# Mutating a minibinder against a putative pre-16S rRNA nuclease

The target was a putative pre-16S rRNA nuclease from Micrococcales.

Target sequence: MKKLGLDIGLARIGVALSVDTLAIPHSTVPNDAAAITAISSLYEEANAVCCYVGLPISLSGSKTASTQMAIDFASQLEACGLEVRLIDERLTSRQAAGNLRQAGKNSKQQKGIIDASAAAVILDFALSSEISGQLAGKTLEEVHD

Starting binder sequence: HETKEEREERHRATFERIIRDHKEGVKLAREGSGDSETARAIINYIKNRTRERLADLLEQIKREQ

The predicted pose of the binder on its target:
Amino acid sequence: MKKLGLDIGLARIGVALSVDTLAIPHSTVPNDAAAITAISSLYEEANAVCCYVGLPISLSGSKTASTQMAIDFASQLEACGLEVRLIDERLTSRQAAGNLRQAGKNSKQQKGIIDASAAAVILDFALSSEISGQLAGKTLEEVHD
Amino acid sequence: HETKEEREERHRATFERIIRDHKEGVKLAREGSGDSETARAIINYIKNRTRERLADLLEQIKREQ
């Protein structure tokens, strides 16, 4: 059973796909009006059972504009019928991947690989956190408060 | 309550899963990539992850002896 991992950025969305318990960088998608349709299509093509979305919360625990953007994107995916779980990026090495994104702005190819790799880090953490076939992370209802 | 033989089989099964995941991941990276440079980058990511997973398994075996 396959799962997607997503790194929601302002301009681009990093995508990872699972092979059993291994997360693999897959692709990037522009974060524009077509993004929801593109992700839904990947989810359907892979026969995915879950989409893990990273939540970029500040180290102090404060929600930021990036946090709300990720929640809004996840809500739109759920409205399209996808199973969505949210992964607190403070629990992953996502912050290191974010630093690499800044350093790699020199090349479009480097940015795509970094974004997809950041999504793979999120997905890898989620897969390692699954217990007895139960999905990891939090539901959208759980993060609203 | 796990026996020594059950523990050794669990470790063997974990090793086999790590290797199988590696081979499958590399295959998908080669089949799914539009260019050889992207495939090479994904395969390098997979190699690093496999190395880490094998190191974690070795540490677990040492700890459980």
């Amino acid at each position: 059973m396959k799962k997607l991992g997503l790194d929601i950025g302002l301009a681009r969305i990093g995508v990872a796909l699972s092979v059993d318990t291994l997360a693999i960088p897959h692709s990037t998608v522009p974060n524009d009006a077509a993004a929801i349709t593109a992700i839904s299509s990947l989810y359907e093509e892979a026969n995915a059972v879950c989409c893990y979305v990273g939540l970029p919360i500040s180290l102090s625990g404060s929600k930021t504009a990036s946090t709300q953007m990720a929640i809004d994107f996840a809500s739109q995916l759920e409205a399209c019928g996808l199973e969505v779980r949210l992964i607190d990026e403070r629990l992953t090495s996502r912050q290191a991947a974010g630093n690499l994104r800044q350093a790699g702005k020199n090349s479009k190819q480097q940015k795509g690989i970094i974004d997809a790799s950041a999504a793979a880090v999120i997905l890898d953490f989620a897969l390692s956190s699954e217990i007895s076939g139960q999905l990891a992370g939090k539901t959208l209802e759980e993060v609203h408060d | 309550h796990e026996t020594k033989e059950e523990r050794e089989e669990r470790h063997r099964a974990t090793f086999e899963r790590i290797i199988r995941d590696h081979k499958e991941g590399v295959k998908l990276a080669r089949e799914g990539s539009g260019d050889s440079e992207t495939a090479r980058a994904i395969i390098n990511y997979i190699k690093n992850r496999t190395r880490e997973r094998l190191a974690d398994l070795l540490e677990q075996i040492k700890r459980e002896q």

All structures and outcomes here were predicted by computer, and none has been tested in the lab.

## Variant 1: Leu28Arg

Leu28, in the binder's first helix, only grazed target Lys2 and Val19. Computed binding went down sharply when it became arginine, so the starting design was kept.

The variant could not be placed reliably on the target. A positive charge near target Lys2 may have been repelled, and arginine would also be a poorer neighbour for the hydrophobic Val19.

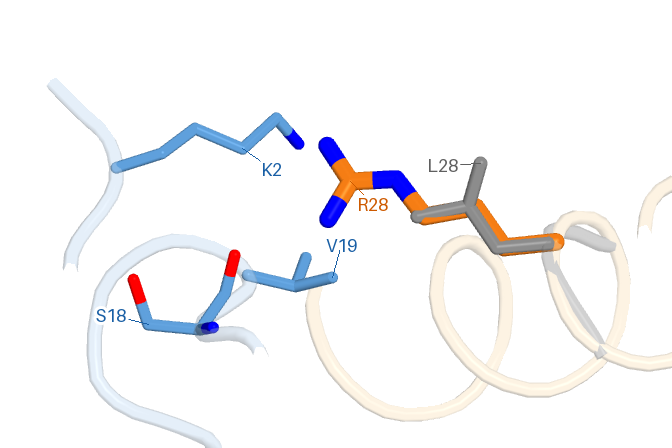
Leu28Arg laid onto the earlier design's pose near target Lys2 and Val19, with the old side chain gray, the new one orange and target residues blue. The close-ups each come from a single predicted structure, whose polar contacts are dashed; the discussion ignores those that don't recur across predictions.

## Variant 2: Gly25Ala and Tyr45Trp

Binder Gly25, in helix 1, made only faint contact with target Val19, Leu22 and Ile24, while Tyr45, in helix 2, lay against target Pro25, Ser117 and Ala120. With both mutations, the modelled interaction got much stronger, and this became the best design so far.

Ala25 settled against target Val19 and Ile24. Trp45 kept the tyrosine's partners and added target Leu100. Alanine supplies a methyl group and favors a helix more than glycine does, and tryptophan offers a broader ring. Either could have improved the fit, so the credit could not be divided.

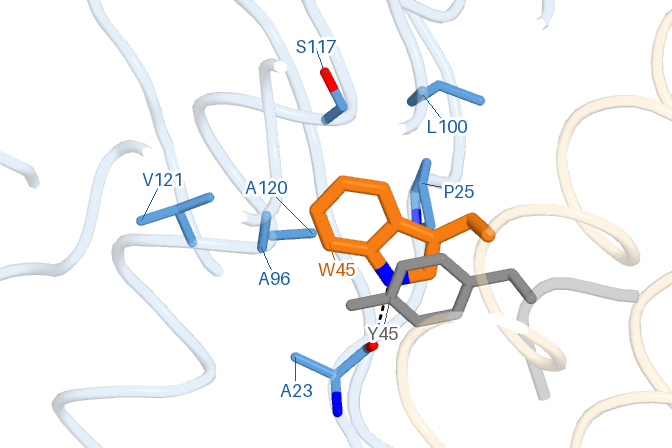
Tyr45Trp among target residues including Pro25, Leu100, Ser117 and Ala120.

## Variant 3: Trp45Tyr and Glu52Gln

This variant put tyrosine back in place of Trp45, which touched target Pro25, Leu100, Ser117 and Ala120. It also neutralized Glu52, a helix 2 residue hydrogen-bonded to target Asn99. The pair came out far behind in the prediction and was dropped.

No dependable binding arrangement emerged. Ala25 was still present, which hinted that the larger ring at position 45 mattered, although Glu52Gln could have contributed.

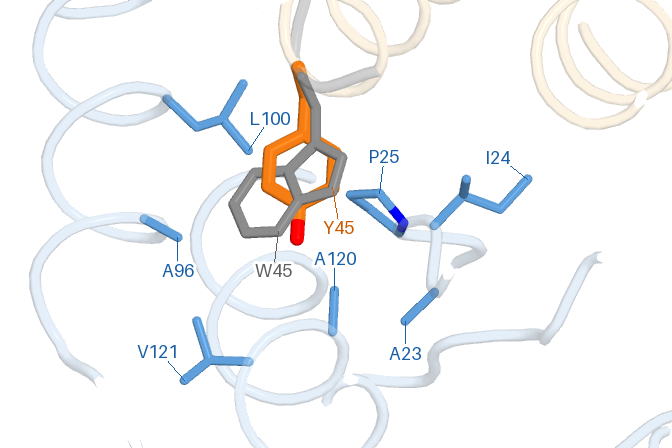
Trp45Tyr overlaid on the earlier design's pose, with target Pro25, Leu100 and Ala120.

## Variant 4: Glu24Tyr

Glu24, in helix 1, rested against target Val19. Replacing it with tyrosine made the modelled interaction much weaker, and the glutamate stayed.

Tyr24 still touched Val19, but contacts disappeared elsewhere: binder Ala25, Trp45 and Glu52 lost target Val19, Leu100 and Asn99, respectively. The bulky ring may have shifted the binder, and removing a negative charge near target Lys2 may have added to the cost.

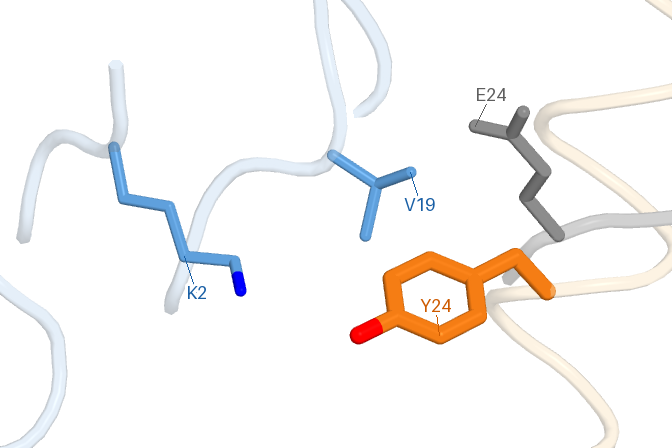
Glu24Tyr beside target Lys2 and Val19.

## Variant 5: Asp21Tyr and Glu37Asp

Asp21, in helix 1, hydrogen-bonded to target Thr21 and touched target Leu22 and Asp20, despite sharing the latter's charge. Glu37, in helix 2, just brushed target Ser107, Gln109 and Gln110. Mutating both sent computed binding far down, and neither change was kept.

The model found no convincing placement. Tyrosine may have been too large for the polar contact at the target's Thr21 loop, but aspartate at position 37 could also have destabilized its helix.

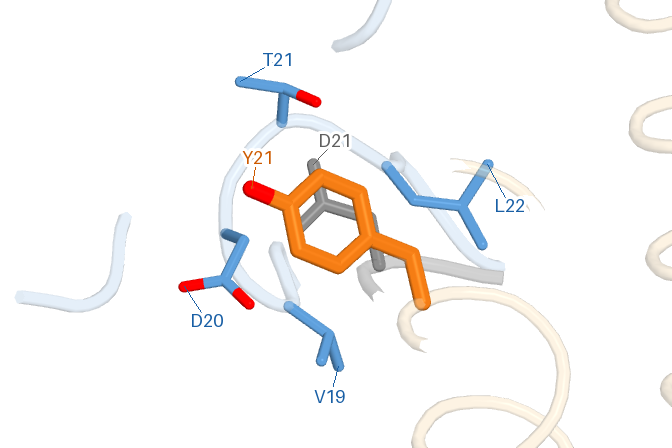
Asp21Tyr next to target Asp20, Thr21 and Leu22.

## Variant 6: Ala41Trp and Glu52Gln

In helix 2, Ala41 sat against target Gln110 and Ile113, and Glu52 had its hydrogen bond to target Asn99. Computed binding was essentially unchanged by the two mutations, so variant 2 remained the best design so far.

Trp41 reached target Pro25, Ile113 and Ser117, while Gln52 had no lasting partner and Trp45 lost target Leu100. Gains and losses may have cancelled. That Glu52Gln was tolerated here also suggested, without proving it, that Trp45Tyr was the main problem in variant 3.

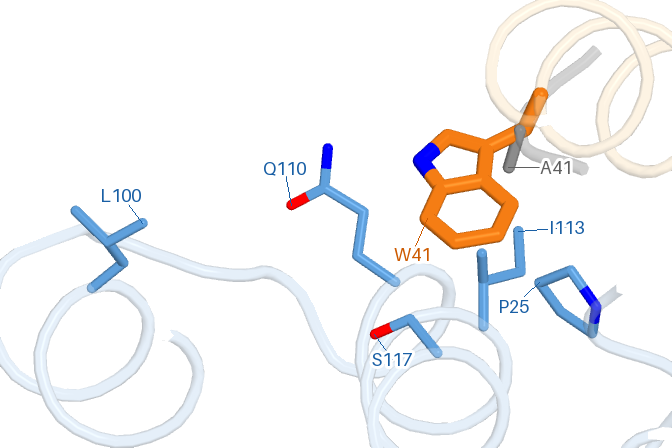
Ala41Trp with target Pro25, Gln110, Ile113 and Ser117.

## Variant 7: Arg53Trp

Arg53, in helix 2, formed a hydrogen bond with target Thr21 and leaned on target Leu22. The tryptophan version fell far behind in the prediction and was discarded.

It had no well-defined position on the target. Arginine combines a flexible stalk with a polar tip, and a rigid indole probably could not serve both neighbours in the same way.

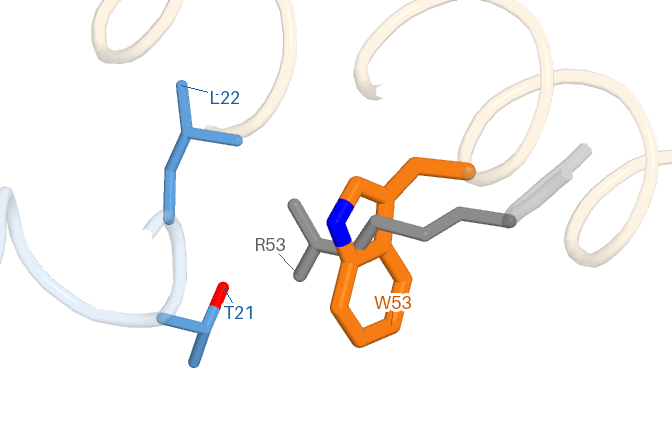
Arg53Trp beside target Thr21 and Leu22.

## Variant 8: Asp21Glu

This mutation lengthened Asp21, which hydrogen-bonded to target Thr21 and touched target Asp20 and Leu22, by one methylene. Computed binding went up, and Glu21 joined Ala25 and Trp45 in the best design so far.

Glu21 lay against all three target residues and hydrogen-bonded to Thr21 at its backbone as well as its side chain. Nearby, binder Arg17 traded a salt bridge with target Asp20 for a hydrogen bond to Thr21, and Ala25 lost target Val19. The extra reach probably let the carboxylate engage the loop better, even with the like charge of Asp20 still close.

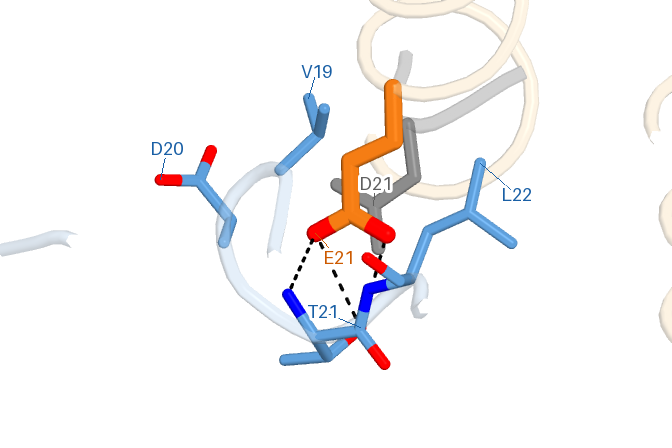
Asp21Glu alongside target Asp20, Thr21 and Leu22.

## Variant 9: Ile42Ala and Arg49Ala

Two helix 2 residues were trimmed to alanine: Ile42, which contacted target Pro25 and Ile113, and Arg49, which formed a salt bridge with target Asp124. The modelled interaction got far weaker, so both original residues were retained.

No trustworthy complex was predicted. The mutations removed hydrophobic bulk and a charge pair at once, and either loss might have been enough.

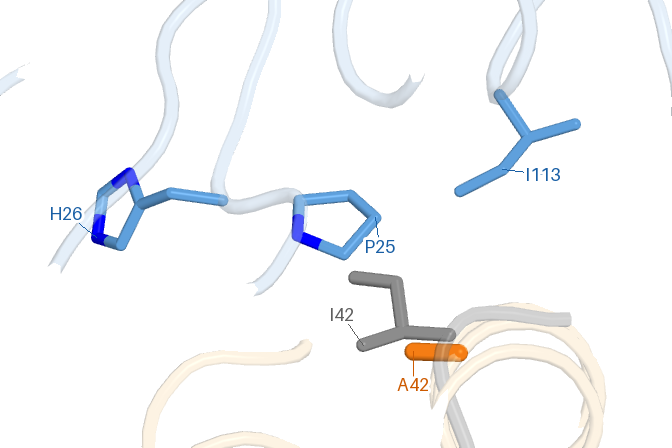
Ile42Ala placed on the earlier design's pose, near target Pro25, His26 and Ile113.

## Variant 10: Glu21Arg and Arg49Gln

Here Glu21, the hydrogen-bond partner of target Thr21, had its charge reversed, and Arg49, paired with target Asp124, was made neutral. The variant came out far behind in the prediction and was set aside.

Its binding mode was unresolved. Arginine at position 21 might look like a good match for target Asp20, but any such attraction did not rescue a design that also lacked the salt bridge at position 49.

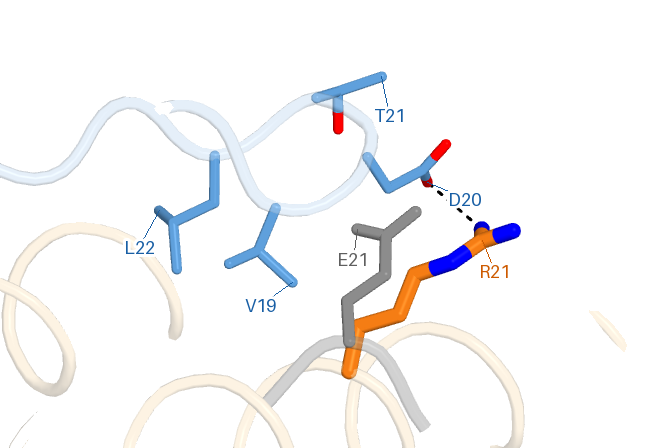
Glu21Arg near target Asp20, Thr21 and Leu22.

## Variant 11: Arg53Pro

Proline replaced Arg53, which still bonded to target Thr21 and touched target Leu22. Computed binding dropped steeply, and the mutation was not carried forward.

The model could not settle on a placement. Proline cannot donate a hydrogen bond and tends to disrupt helices. Since tryptophan had also fared badly here, losing arginine's own contacts was a plausible shared cause.

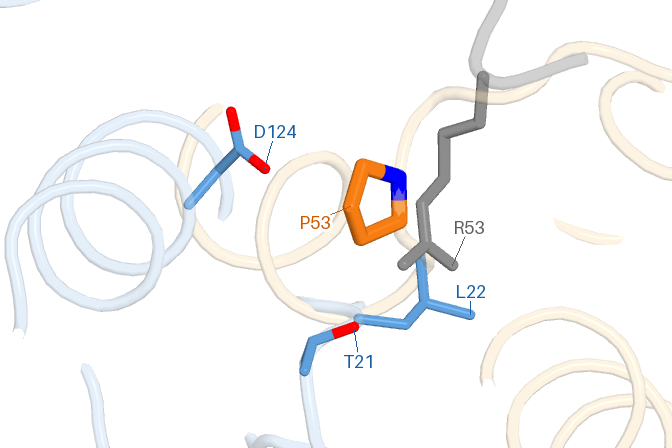
Arg53Pro superimposed on the earlier design's pose, with target Thr21, Leu22 and Asp124.

## Variant 12: Arg49Gln

Arg49, the salt-bridge partner of target Asp124, was now changed to glutamine on its own. The modelled interaction became much weaker, and arginine stayed.

Again there was no reliable bound structure. Glutamine is polar but shorter and uncharged, so the charge pair probably mattered a great deal. This mutation alone could account for variant 10, which left the effect of Glu21Arg unknown.

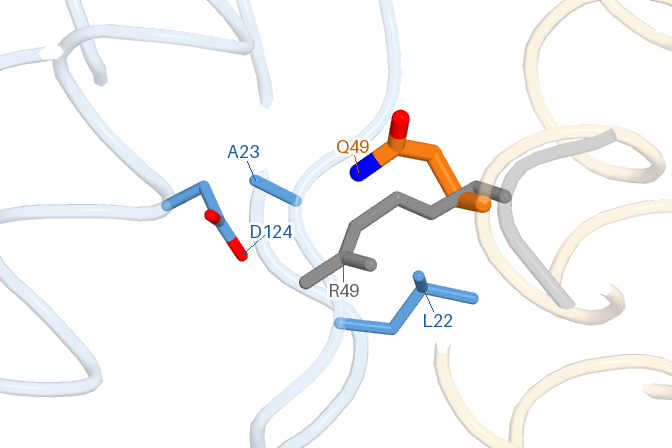
Arg49Gln laid over the earlier design's pose, near target Leu22, Ala23 and Asp124.

## Variant 13: Ala41Glu and Ile46Val

Ala41 touched target Ile113, and Ile46, further along helix 2, rested on target Ile24. With both mutated, computed binding went down, leaving variant 8 as the best design so far.

Glu41 and Val46 kept those partners, but binder Trp45 lost contact with target Ala23 and Ile24. A charge beside the hydrophobic Ile113 may have been unfavorable, or the smaller valine may have loosened the packing around the tryptophan.

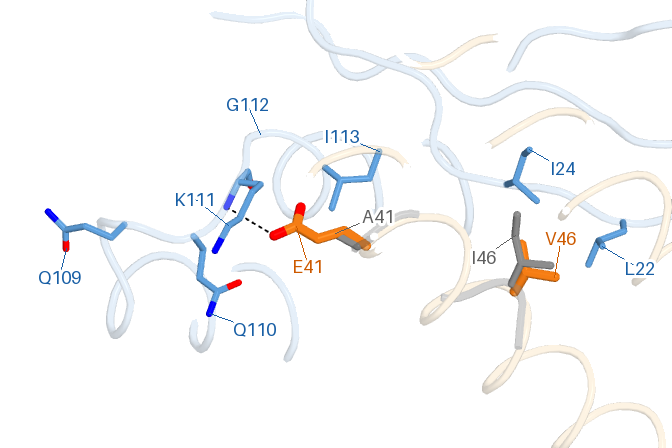
Ala41Glu and Ile46Val with target residues including Ile24, Gln110 and Ile113.

## Variant 14: Glu21Asn and Ile46Phe

Glu21, bonded to target Thr21, became a shorter neutral amide, and Ile46, lying on target Ile24, became aromatic. In the prediction this pair came out far behind, and it was not kept.

The binder's placement was too uncertain to read contacts from. Asparagine may have fallen short of the loop backbone, or phenylalanine may have crowded the target strand.

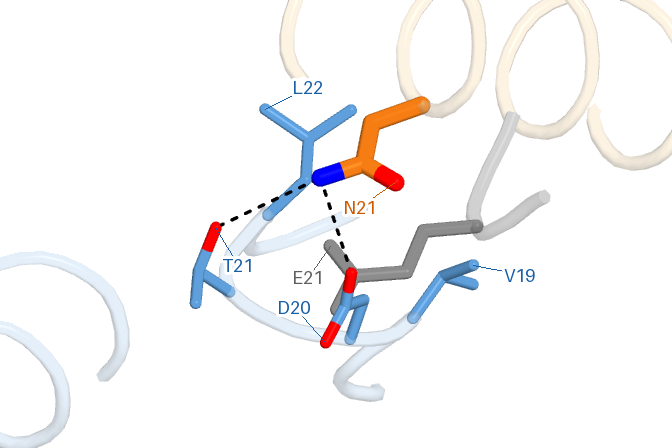
Glu21Asn by target Asp20, Thr21 and Leu22.

## Variant 15: Glu21Trp and Glu37Asp

Tryptophan took the place of Glu21 against target Asp20, Thr21 and Leu22, and aspartate replaced Glu37, which only skimmed target Gln109. The modelled interaction weakened greatly, so both mutations were dropped.

No credible complex formed in the model. As in variant 5, an aromatic ring seemed ill suited to replacing the carboxylate's hydrogen bonds. However, both variants carried Glu37Asp, so the blame could not be assigned to position 21 alone.

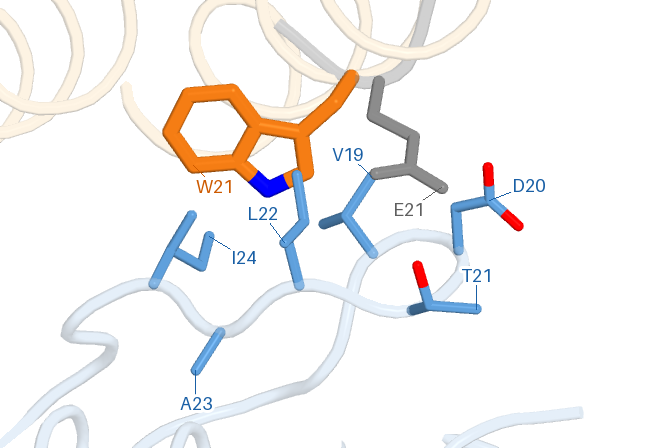
Glu21Trp with the target stretch from Val19 to Ile24.

## Variant 16: Glu21Gln

Glu21, with its bonds to the side chain and backbone of target Thr21, was swapped for a neutral residue of similar length. Computed binding went down, and the glutamate was retained.

Gln21 hydrogen-bonded to target Asp20 and Thr21 and still touched Leu22, but the backbone bond was gone, and binder Trp45 lost target Ile24. Relieving the like-charge pairing apparently did not make up for this, perhaps because a carboxylate is the better acceptor for that backbone.

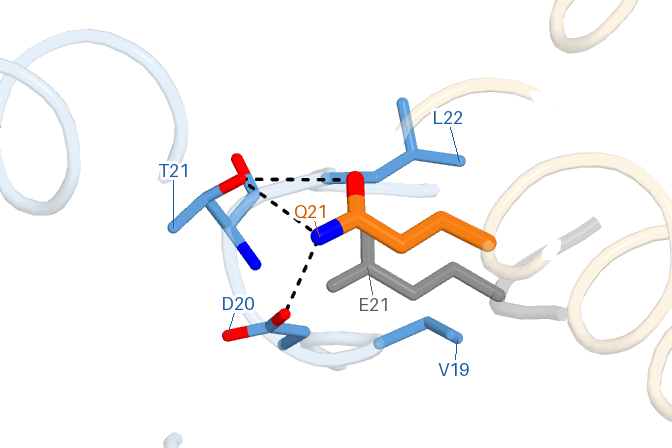
Glu21Gln facing target Asp20, Thr21 and Leu22.

## Variant 17: Ile42Tyr and Arg49Tyr

Tyrosines replaced Ile42, which sat against target Pro25 and Ile113, and Arg49, which paired with target Asp124. Computed binding fell a long way, and the best design so far was unchanged.

The prediction gave no clear docking arrangement. Every variant lacking Arg49 had behaved this way, so the missing salt bridge was a likely cause, and little could be concluded about Tyr42.

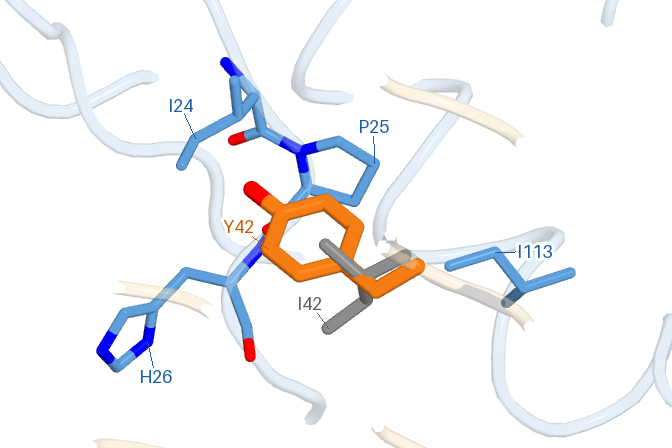
Ile42Tyr set onto the earlier design's pose, near target Ile24, Pro25, His26 and Ile113.

## Variant 18: Arg17Met

Arg17, in helix 1, donated a hydrogen bond to target Thr21. The methionine variant came out about level in the prediction and was not adopted.

Met17 made only slight contact with Thr21. The arginine's bond therefore seemed dispensable, possibly because binder Glu21 and Arg53 already engaged the same threonine.

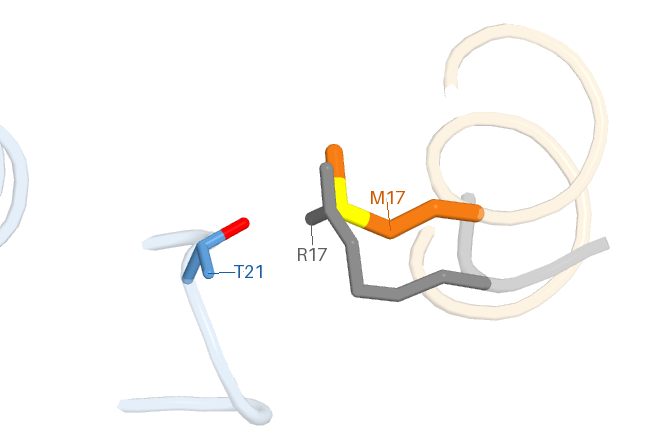
Arg17Met beside target Thr21.

## The final design: Asp21Glu, Gly25Ala and Tyr45Trp

The best design overall was variant 8, whose modelled interaction was much stronger than that of the starting binder and whose interface was predicted with confidence.

Final binder sequence: HETKEEREERHRATFERIIREHKEAVKLAREGSGDSETARAIINWIKNRTRERLADLLEQIKREQ

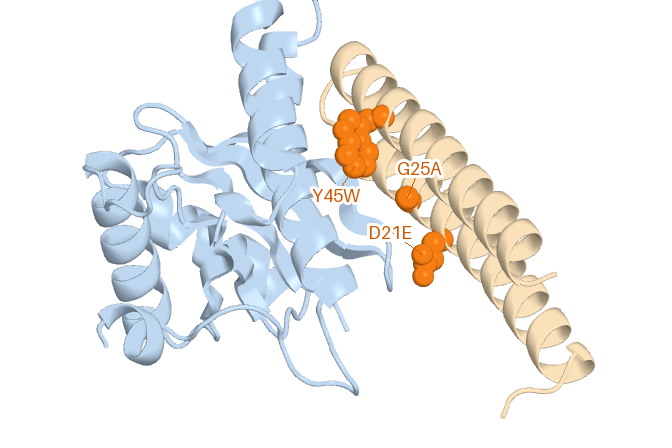
The final complex, with the target pale blue, the binder pale orange and the side chains from Asp21Glu, Gly25Ala and Tyr45Trp as orange spheres.

## What this target wants from a binder

The predictions favored a hydrophobic centre built around tryptophan at binder position 45, which in the final design covered target Ala23, Ile24, Pro25, Ser117 and Ala120. Aliphatic residues surrounded it: Ala25 and Ile46 on target Ile24, Ile42 on target Pro25 and Ile113, and Ala41 on Ile113. Ala25 and Trp45 arrived together, so their separate contributions remained uncertain.

Around that centre, the predictions favored long, charged side chains. Arg49 paired with target Asp124, while Glu21 and Arg53 held target Thr21. Glutamate beat both aspartate and glutamine at position 21, suggesting that reach and charge both counted. Glu24 lay on target Val19 and formed a salt bridge with target Lys2. Binder position 17 was more forgiving, as were 41 and 52 when changed together to tryptophan and glutamine.

The changes to avoid, on this computed evidence, were removing the charge at binder position 21 or 49, putting a large aromatic at 24 or 53, placing proline at 53, and introducing arginine at 28, near target Lys2.